Engineer: The target is a PaaI family thioesterase from the Terrabacteria group, possibly one domain of it: MRDVEESRRSGMWANLGARLTSEEEGLATVEACLTVERHGFSAGGAPFVHGGALAALADMAVASAAMTLAGPDQTIATVDLRVEYLRSATPGRLIADAQVRQRTNRLCFAQASVRQEDGTLVVEARSVLAYVRSPET

The starting nanobody, numbered sequentially, is: QVQLVESGGGLVQAGDSLRLSCAASGRTVPLDSSGWFRQAPGKERERVASILNKSDDTDYADSVKGRFTISRDNAKRTLYLQMNTLKPEDTAVYYCAARVAFFHTYWGQGTQVTVSS

Folding the sequences together gives this model.
């Protein structure tokens, strides 16, 4: 059986150019440099970032925050992700900050904000994640 | 790389106490969580106790609550399991595990605990 962490390196993190830049118990920051070529589109001559890329970044951040509270034999599975798109995003460095709001034995309730490098808030997200037992070798 | 080595196992009588230790060596990286697990012959490995690195929030299996205590000594990079009022049902190989940053988990090789009646 393959390592669960190894499968998370299968491409989505690389496809977004995303990396986990900090973590604490219940907190995580994920950053990515998003490009119009790979993650966006042009409209009226102006470049924009696809909402799907912003949702993926938010998802990575809430999942990472939830993982900080997992036991060593646990992983997480996303149950729900709600994304509110507040402003159009332009290509560049996007920063997702996530925090756990509440945790039970089996569930984690988390939220994330996605901002442009200049601090402009472009996405708010909420998520419910389940703690499940990691596959063993 | 982080290496985990358990010690403190052995043969004891029912009602006795044992203290297991798990020493971390190798690269010094922050741990996110750690815990003790056990596997008896013919059974699946089960969680015994776990602890979060910063908050020291603990979680125990129902079968050991009130008898076992997990703790850490950060200065010695060591995780402990104090096992009191041991029962024959506690007989197993005990493993420690730790998850480090970026969600990688290391496991020890195990230490045998045998409780005779």

Analyst: All structures and binding outcomes here are predictions from modeled interfaces, not measurements.

Engineer: The binder's Ser33, in CDR1, hydrogen-bonds to the target's Ala70 backbone and rests against Gly71. True or false: Ser33Tyr would boost predicted affinity.

Analyst: False; predicted affinity falls sharply, with no reliable pose. Tyrosine is probably too bulky so close to the target's backbone.

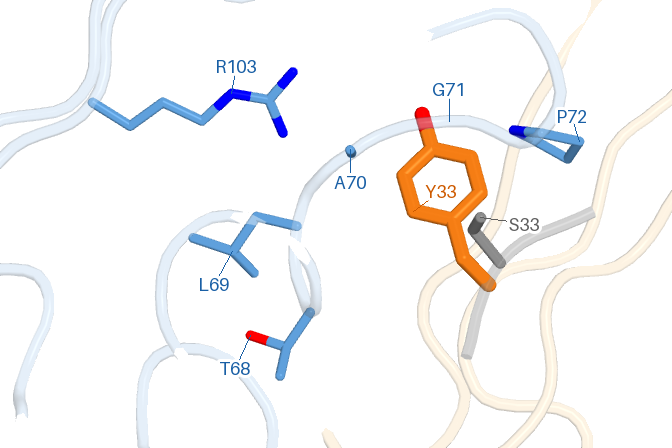
Ser33Tyr beside target Ala70 and Gly71, with old side chains gray, new ones orange and target residues blue. Here and below, any dashes link polar atoms that lie close in one sampled model; a bond that most other predictions lack is treated as absent in the text.

Engineer: Could Ser34Thr + Ser55Pro + Ala97Thr weaken the interaction? Ser34 and Ala97 graze target Pro72, while Ser55, in CDR2, bonds to target Glu25 through backbone and side chain.

Analyst: Yes, it likely weakens it greatly; no convincing complex emerges. Proline lacks both serine's hydroxyl and its backbone NH, making it a suspect, though three residues change together.

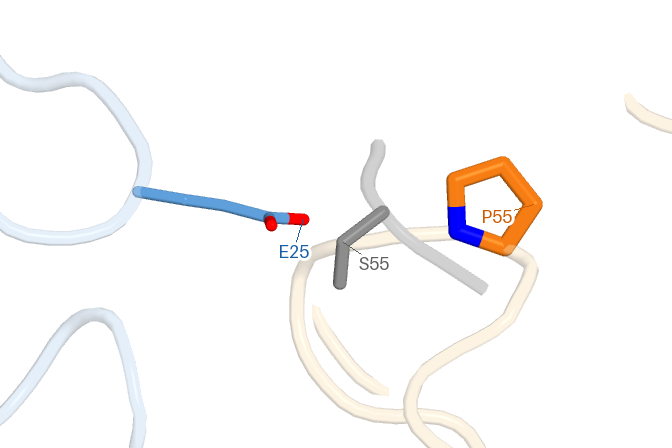
Ser55Pro near target Glu25, overlaid on the reference pose.

Engineer: Leu52 lies against target Glu25 and Leu69, and CDR3's Phe103 against target Ser64 and Met67. Is Leu52Tyr + Phe103Leu predicted to bind less well than the reference?

Analyst: Yes, far weaker binding is predicted, without a dependable pose. Tyrosine may crowd the leucine's site, but the two effects can't be separated.

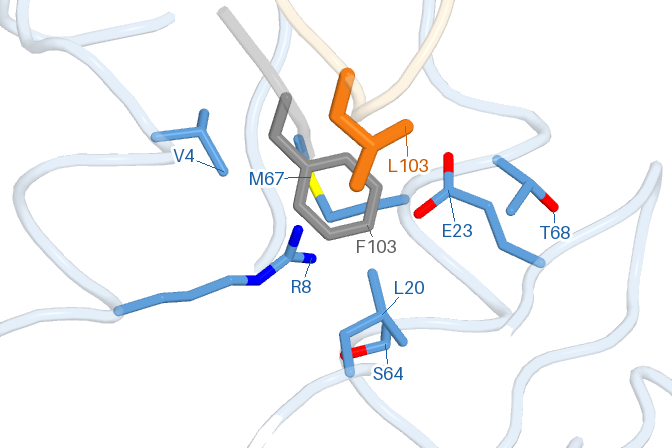
Phe103Leu with target Ser64 and Met67.

Engineer: CDR3's Arg99 hydrogen-bonds to the backbone of target Met67, Ala70 and Gly71, and also touches Pro72. Is Arg99Pro deleterious?

Analyst: Yes, severely so in the prediction, which finds no settled pose. Arginine can donate to several backbone carbonyls at once, and losing that reach probably removes an anchor.

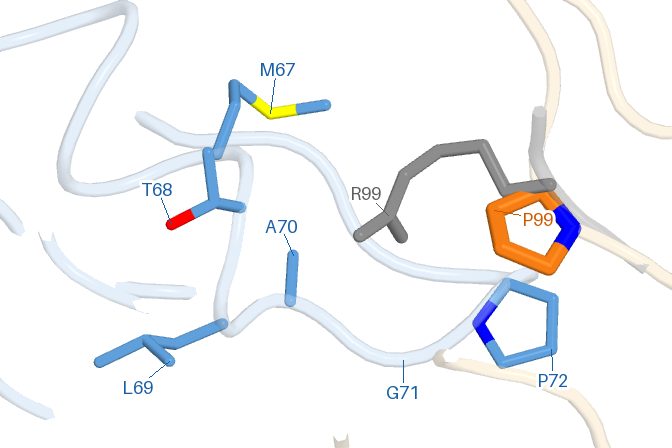
Arg99Pro along target Met67 to Pro72, overlaid on the reference pose.

Engineer: CDR1's Asp32 sits near target Glu23, another negative charge. Is Asp32Phe likely to make the binder stickier?

Analyst: Yes, likely stickier, and it becomes the reference. Phe32 packs against target Glu23 and Thr68, plausibly replacing repulsion with snug contact. The binder's Ser33 also picks up target Pro72, while Phe102 leaves target Leu20.

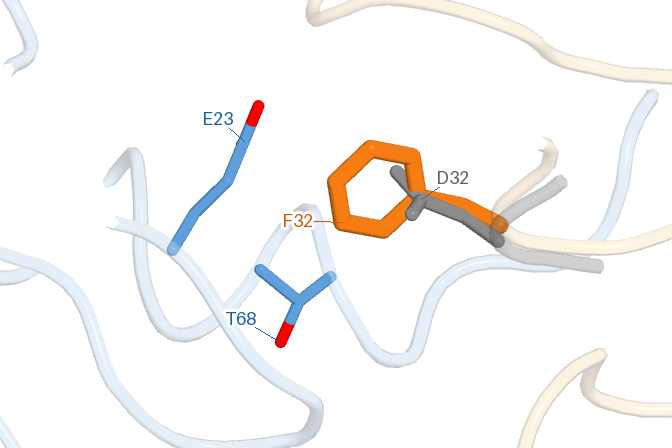
Asp32Phe with target Glu23 and Thr68.

Engineer: Leu52 still meets target Glu25 and Leu69. True or false: Leu52Phe would raise predicted affinity.

Analyst: False; predicted affinity goes down. The ring keeps target Leu69 and reaches Ala70, but loses Glu25. Leucine's shape seems to fit better than an aromatic.

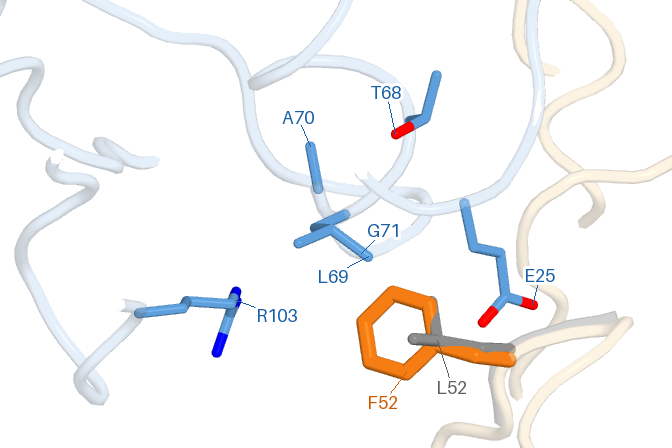
Leu52Phe among target Glu25, Leu69 and Ala70.

Engineer: Could Phe32Glu + Ala97Leu + Arg99Ser weaken the interaction? Phe32 covers target Glu23 and Thr68, Ala97 brushes Pro72, and Arg99 bonds to the Met67 and Ala70 backbone.

Analyst: Yes, a large loss is expected, with no trustworthy pose. Returning an acid beside target Glu23 and shortening the arginine could each contribute.

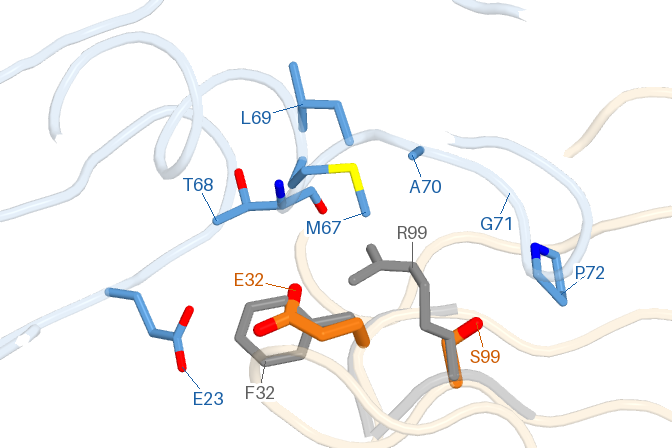
Arg99Ser and Phe32Glu near target Glu23, Met67 and Ala70, overlaid on the reference pose.

Engineer: With Phe32 present, Arg99 holds those two backbone bonds and contacts target Pro72. Is Arg99Pro expected to bind less well here?

Analyst: Yes, much weaker binding is expected, again with no stable placement. Phe32 apparently cannot compensate for the arginine.

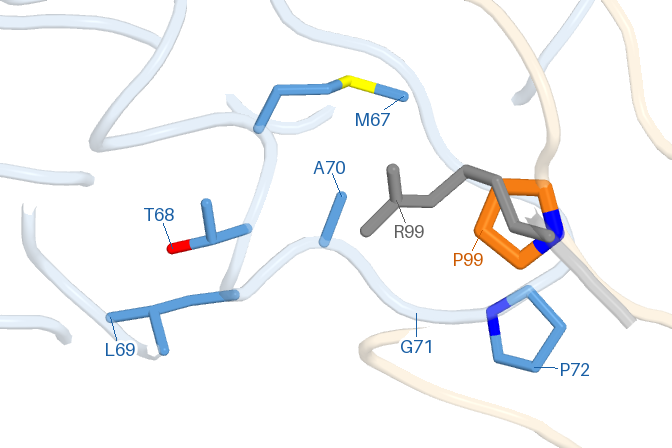
Arg99Pro along target Met67 to Pro72.

Engineer: Phe32 rests on target Glu23 and Thr68. CDR2's Lys54 forms a salt bridge with target Glu24, and leans on and backbone-bonds to Glu25. Is Phe32His + Lys54Gly deleterious?

Analyst: Yes, it is predicted to be. His32 hydrogen-bonds to target Glu23 but loses Thr68. Gly54 keeps only the backbone bond, and the binder's Asn53 loses its own to Glu25. The new bond probably doesn't repay the lost packing and charge pairing.

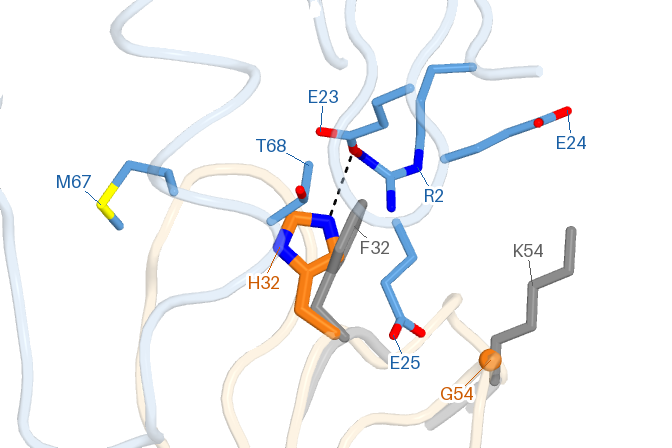
Phe32His and Lys54Gly with target Glu23, Glu24, Glu25 and Thr68.

Engineer: Is Phe32Asn + Asn53Tyr + Ser55Thr likely to make the binder stickier? Phe32 contacts target Glu23 and Thr68; Asn53 and Ser55 both bond to Glu25.

Analyst: No, likely far less sticky, and no pose is credible. Both the ring's packing and the CDR2 hydrogen bonds may suffer.

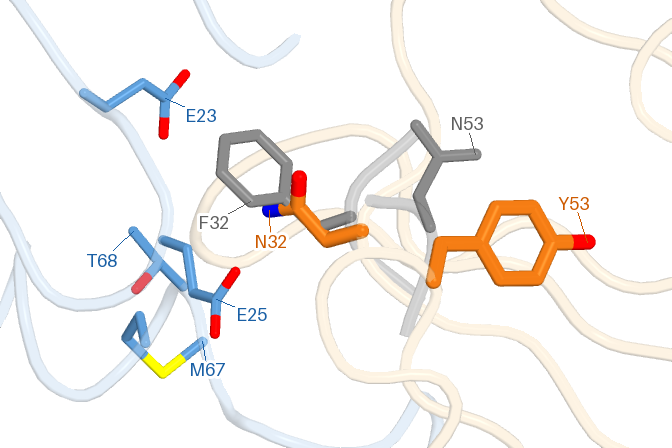
Phe32Asn and Asn53Tyr near target Glu23, Glu25 and Thr68.

Engineer: Asn53 reaches target Glu25 through a backbone bond. True or false: Asn53Tyr alone would boost modeled affinity.

Analyst: False; modeled affinity goes down. The bond survives, so contacts don't explain it. The drop is smaller than the triple variant's, suggesting the other two mutations added harm there.

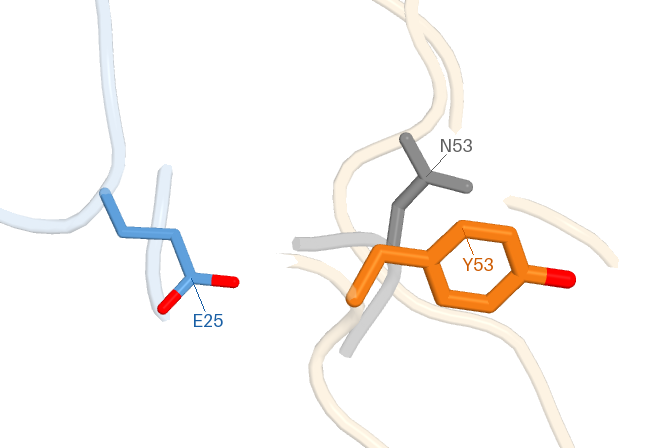
Asn53Tyr beside target Glu25.

Engineer: Ser33 bonds to the target's Ala70 backbone and touches Pro72, while Phe103 now has no persistent contact. Could Ser33Asn + Phe103Gly weaken the interaction?

Analyst: Unlikely; it should strengthen it, and this is the new reference. Asn33 bonds to the backbone of both target Leu69 and Ala70, and Gly103 skims Met67. The binder's Phe102 regains target Leu20 and backbone-bonds to Glu23, and Trp107 meets Pro72, though Thr105 loses its bond there. Either the amide's reach or a freer CDR3 could be responsible.

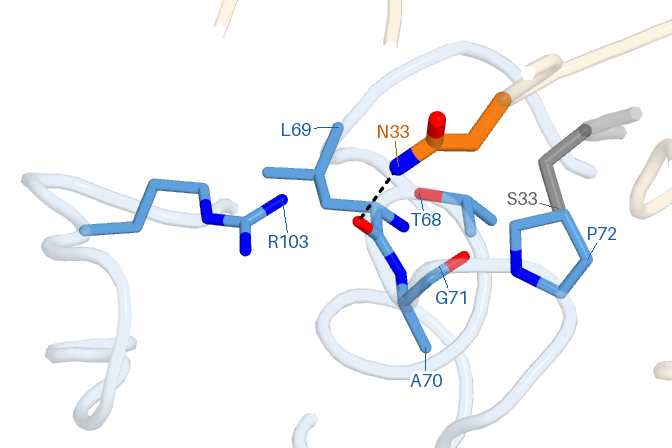
Ser33Asn with target Leu69, Ala70 and Gly71.

Engineer: Phe32 now spans target Glu23, Glu24 and Thr68, and Gly35 grazes Pro72. Would Phe32Asn + Gly35Met be predicted to bind less well?

Analyst: Yes, far weaker binding is predicted, with no clear pose. Asparagine may cover too little surface, or methionine may lack room.

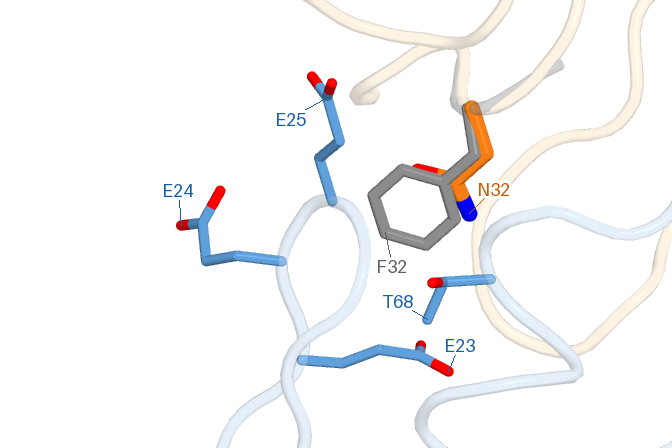
Phe32Asn near target Glu23, Glu24 and Thr68.

Engineer: Phe102 packs against target Met1 and Leu20 and backbone-bonds to Glu23; Gly103 just reaches Met67. Is Phe102Met + Gly103Lys deleterious?

Analyst: Yes, according to the prediction. Met102 moves to target Ser64 and Met67, and Lys103 only brushes Glu6. The binder's Asn33, Arg99 and Thr105 gain contacts with target Pro72 as Trp107 loses its own. CDR3 seems to settle less favorably, away from Leu20.

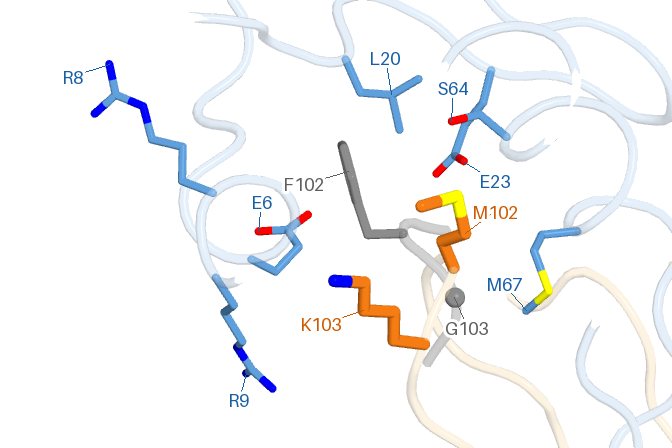
Phe102Met and Gly103Lys among target Glu6, Leu20, Ser64 and Met67.

Engineer: CDR3's Tyr106 makes no lasting target contact. Is Tyr106Lys likely to make the binder stickier?

Analyst: Yes, likely stickier, so it joins the reference. Lysine makes no lasting contact either. Long-range attraction to this acidic surface is possible, but unproven.

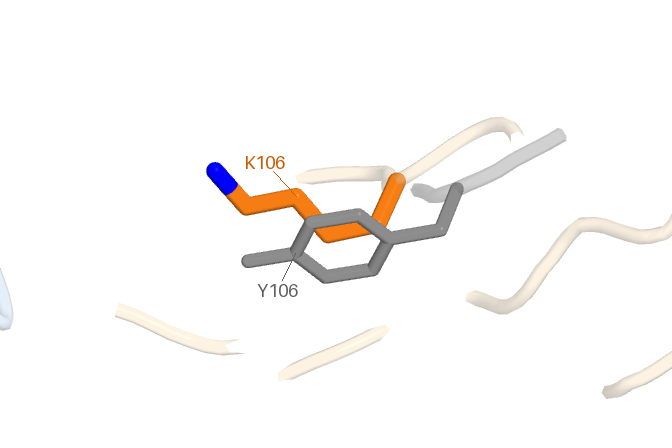
Tyr106Lys, with no target residue close enough to draw.

Engineer: Val29 has no steady contact. Asn33 bonds to the target's Leu69 backbone and touches Ala70 and Gly71; Phe102 packs on Leu20 and backbone-bonds to Arg8 and Glu23. True or false: Val29Ile + Asn33Asp + Phe102Tyr would boost predicted affinity.

Analyst: False; predicted affinity drops steeply, leaving no reliable pose. Aspartate can't donate to a backbone carbonyl as asparagine can, one plausible cause among the three changes.

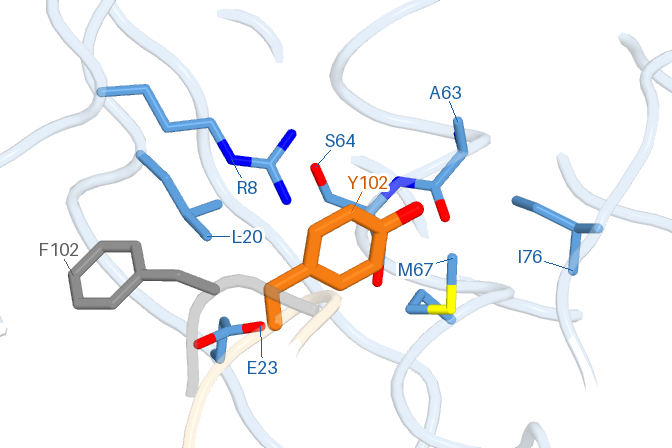
Phe102Tyr near target Arg8, Leu20 and Glu23, overlaid on the reference pose.

Engineer: Leu31 and Ser34 in CDR1 and Asp56 in CDR2 all lack steady target contacts. Could Leu31Ile + Ser34Trp + Asp56Gly weaken the interaction?

Analyst: Unlikely; it should strengthen it, and all three are kept. None makes steady contact, and the binder's Asn33, Asn53 and Trp107 each lose one, so contacts don't explain the gain. Altered loop shape or one fewer negative charge might.

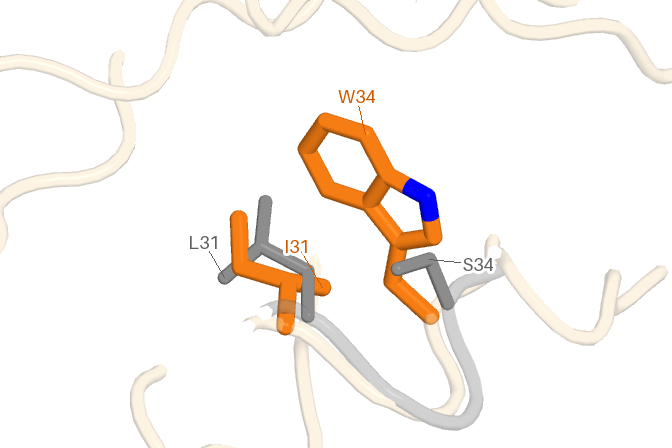
Leu31Ile and Ser34Trp, with no target residue close enough to draw.

Engineer: Which design is best overall?

Analyst: That last variant, predicted to bind far better than the start through a confidently modeled interface. It carries Leu31Ile + Asp32Phe + Ser33Asn + Ser34Trp + Asp56Gly + Phe103Gly + Tyr106Lys: QVQLVESGGGLVQAGDSLRLSCAASGRTVPIFNWGWFRQAPGKERERVASILNKSGDTDYADSVKGRFTISRDNAKRTLYLQMNTLKPEDTAVYYCAARVAFGHTKWGQGTQVTVSS

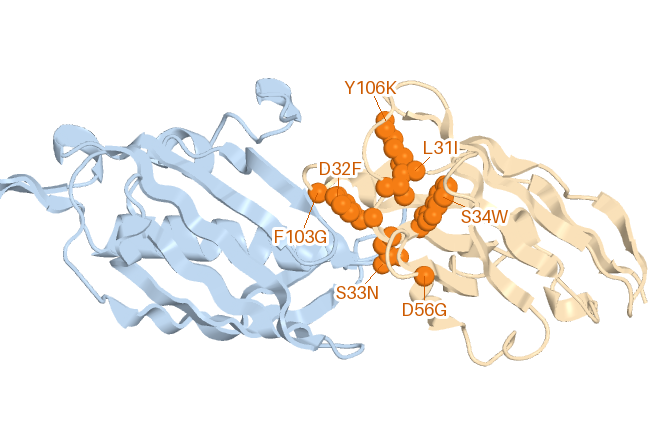
The final complex, target pale blue and binder pale orange, with changed side chains as orange spheres.

Engineer: What does this target want from a binder?

Analyst: At its acidic Glu23 to Glu25 stretch, the predictions favor phenylalanine at binder position 32, lysine at 54 to pair with Glu24, and serine at 55 to bond with Glu25. They also prefer leucine at 52 and asparagine at 53.

Along the target's Met67 to Gln74 segment, they favor side chains that donate hydrogen bonds to backbone: the binder's Asn33 to Leu69, and Arg99, finally, to Gly71 and Gln74. The binder's Phe37, Ala97 and Thr105 pack around target Pro72. Its Phe102 lies against target Arg2, Ser7 and Leu20, with glycine following it, and His104 bonds to target Glu6. Lysine is favored at 106 despite making no steady contact.

The predictions argue against an acid at 32, aromatics at 52, tyrosine at 33 or 53, and giving up Arg99. Residues changed only in groups are less certain individually.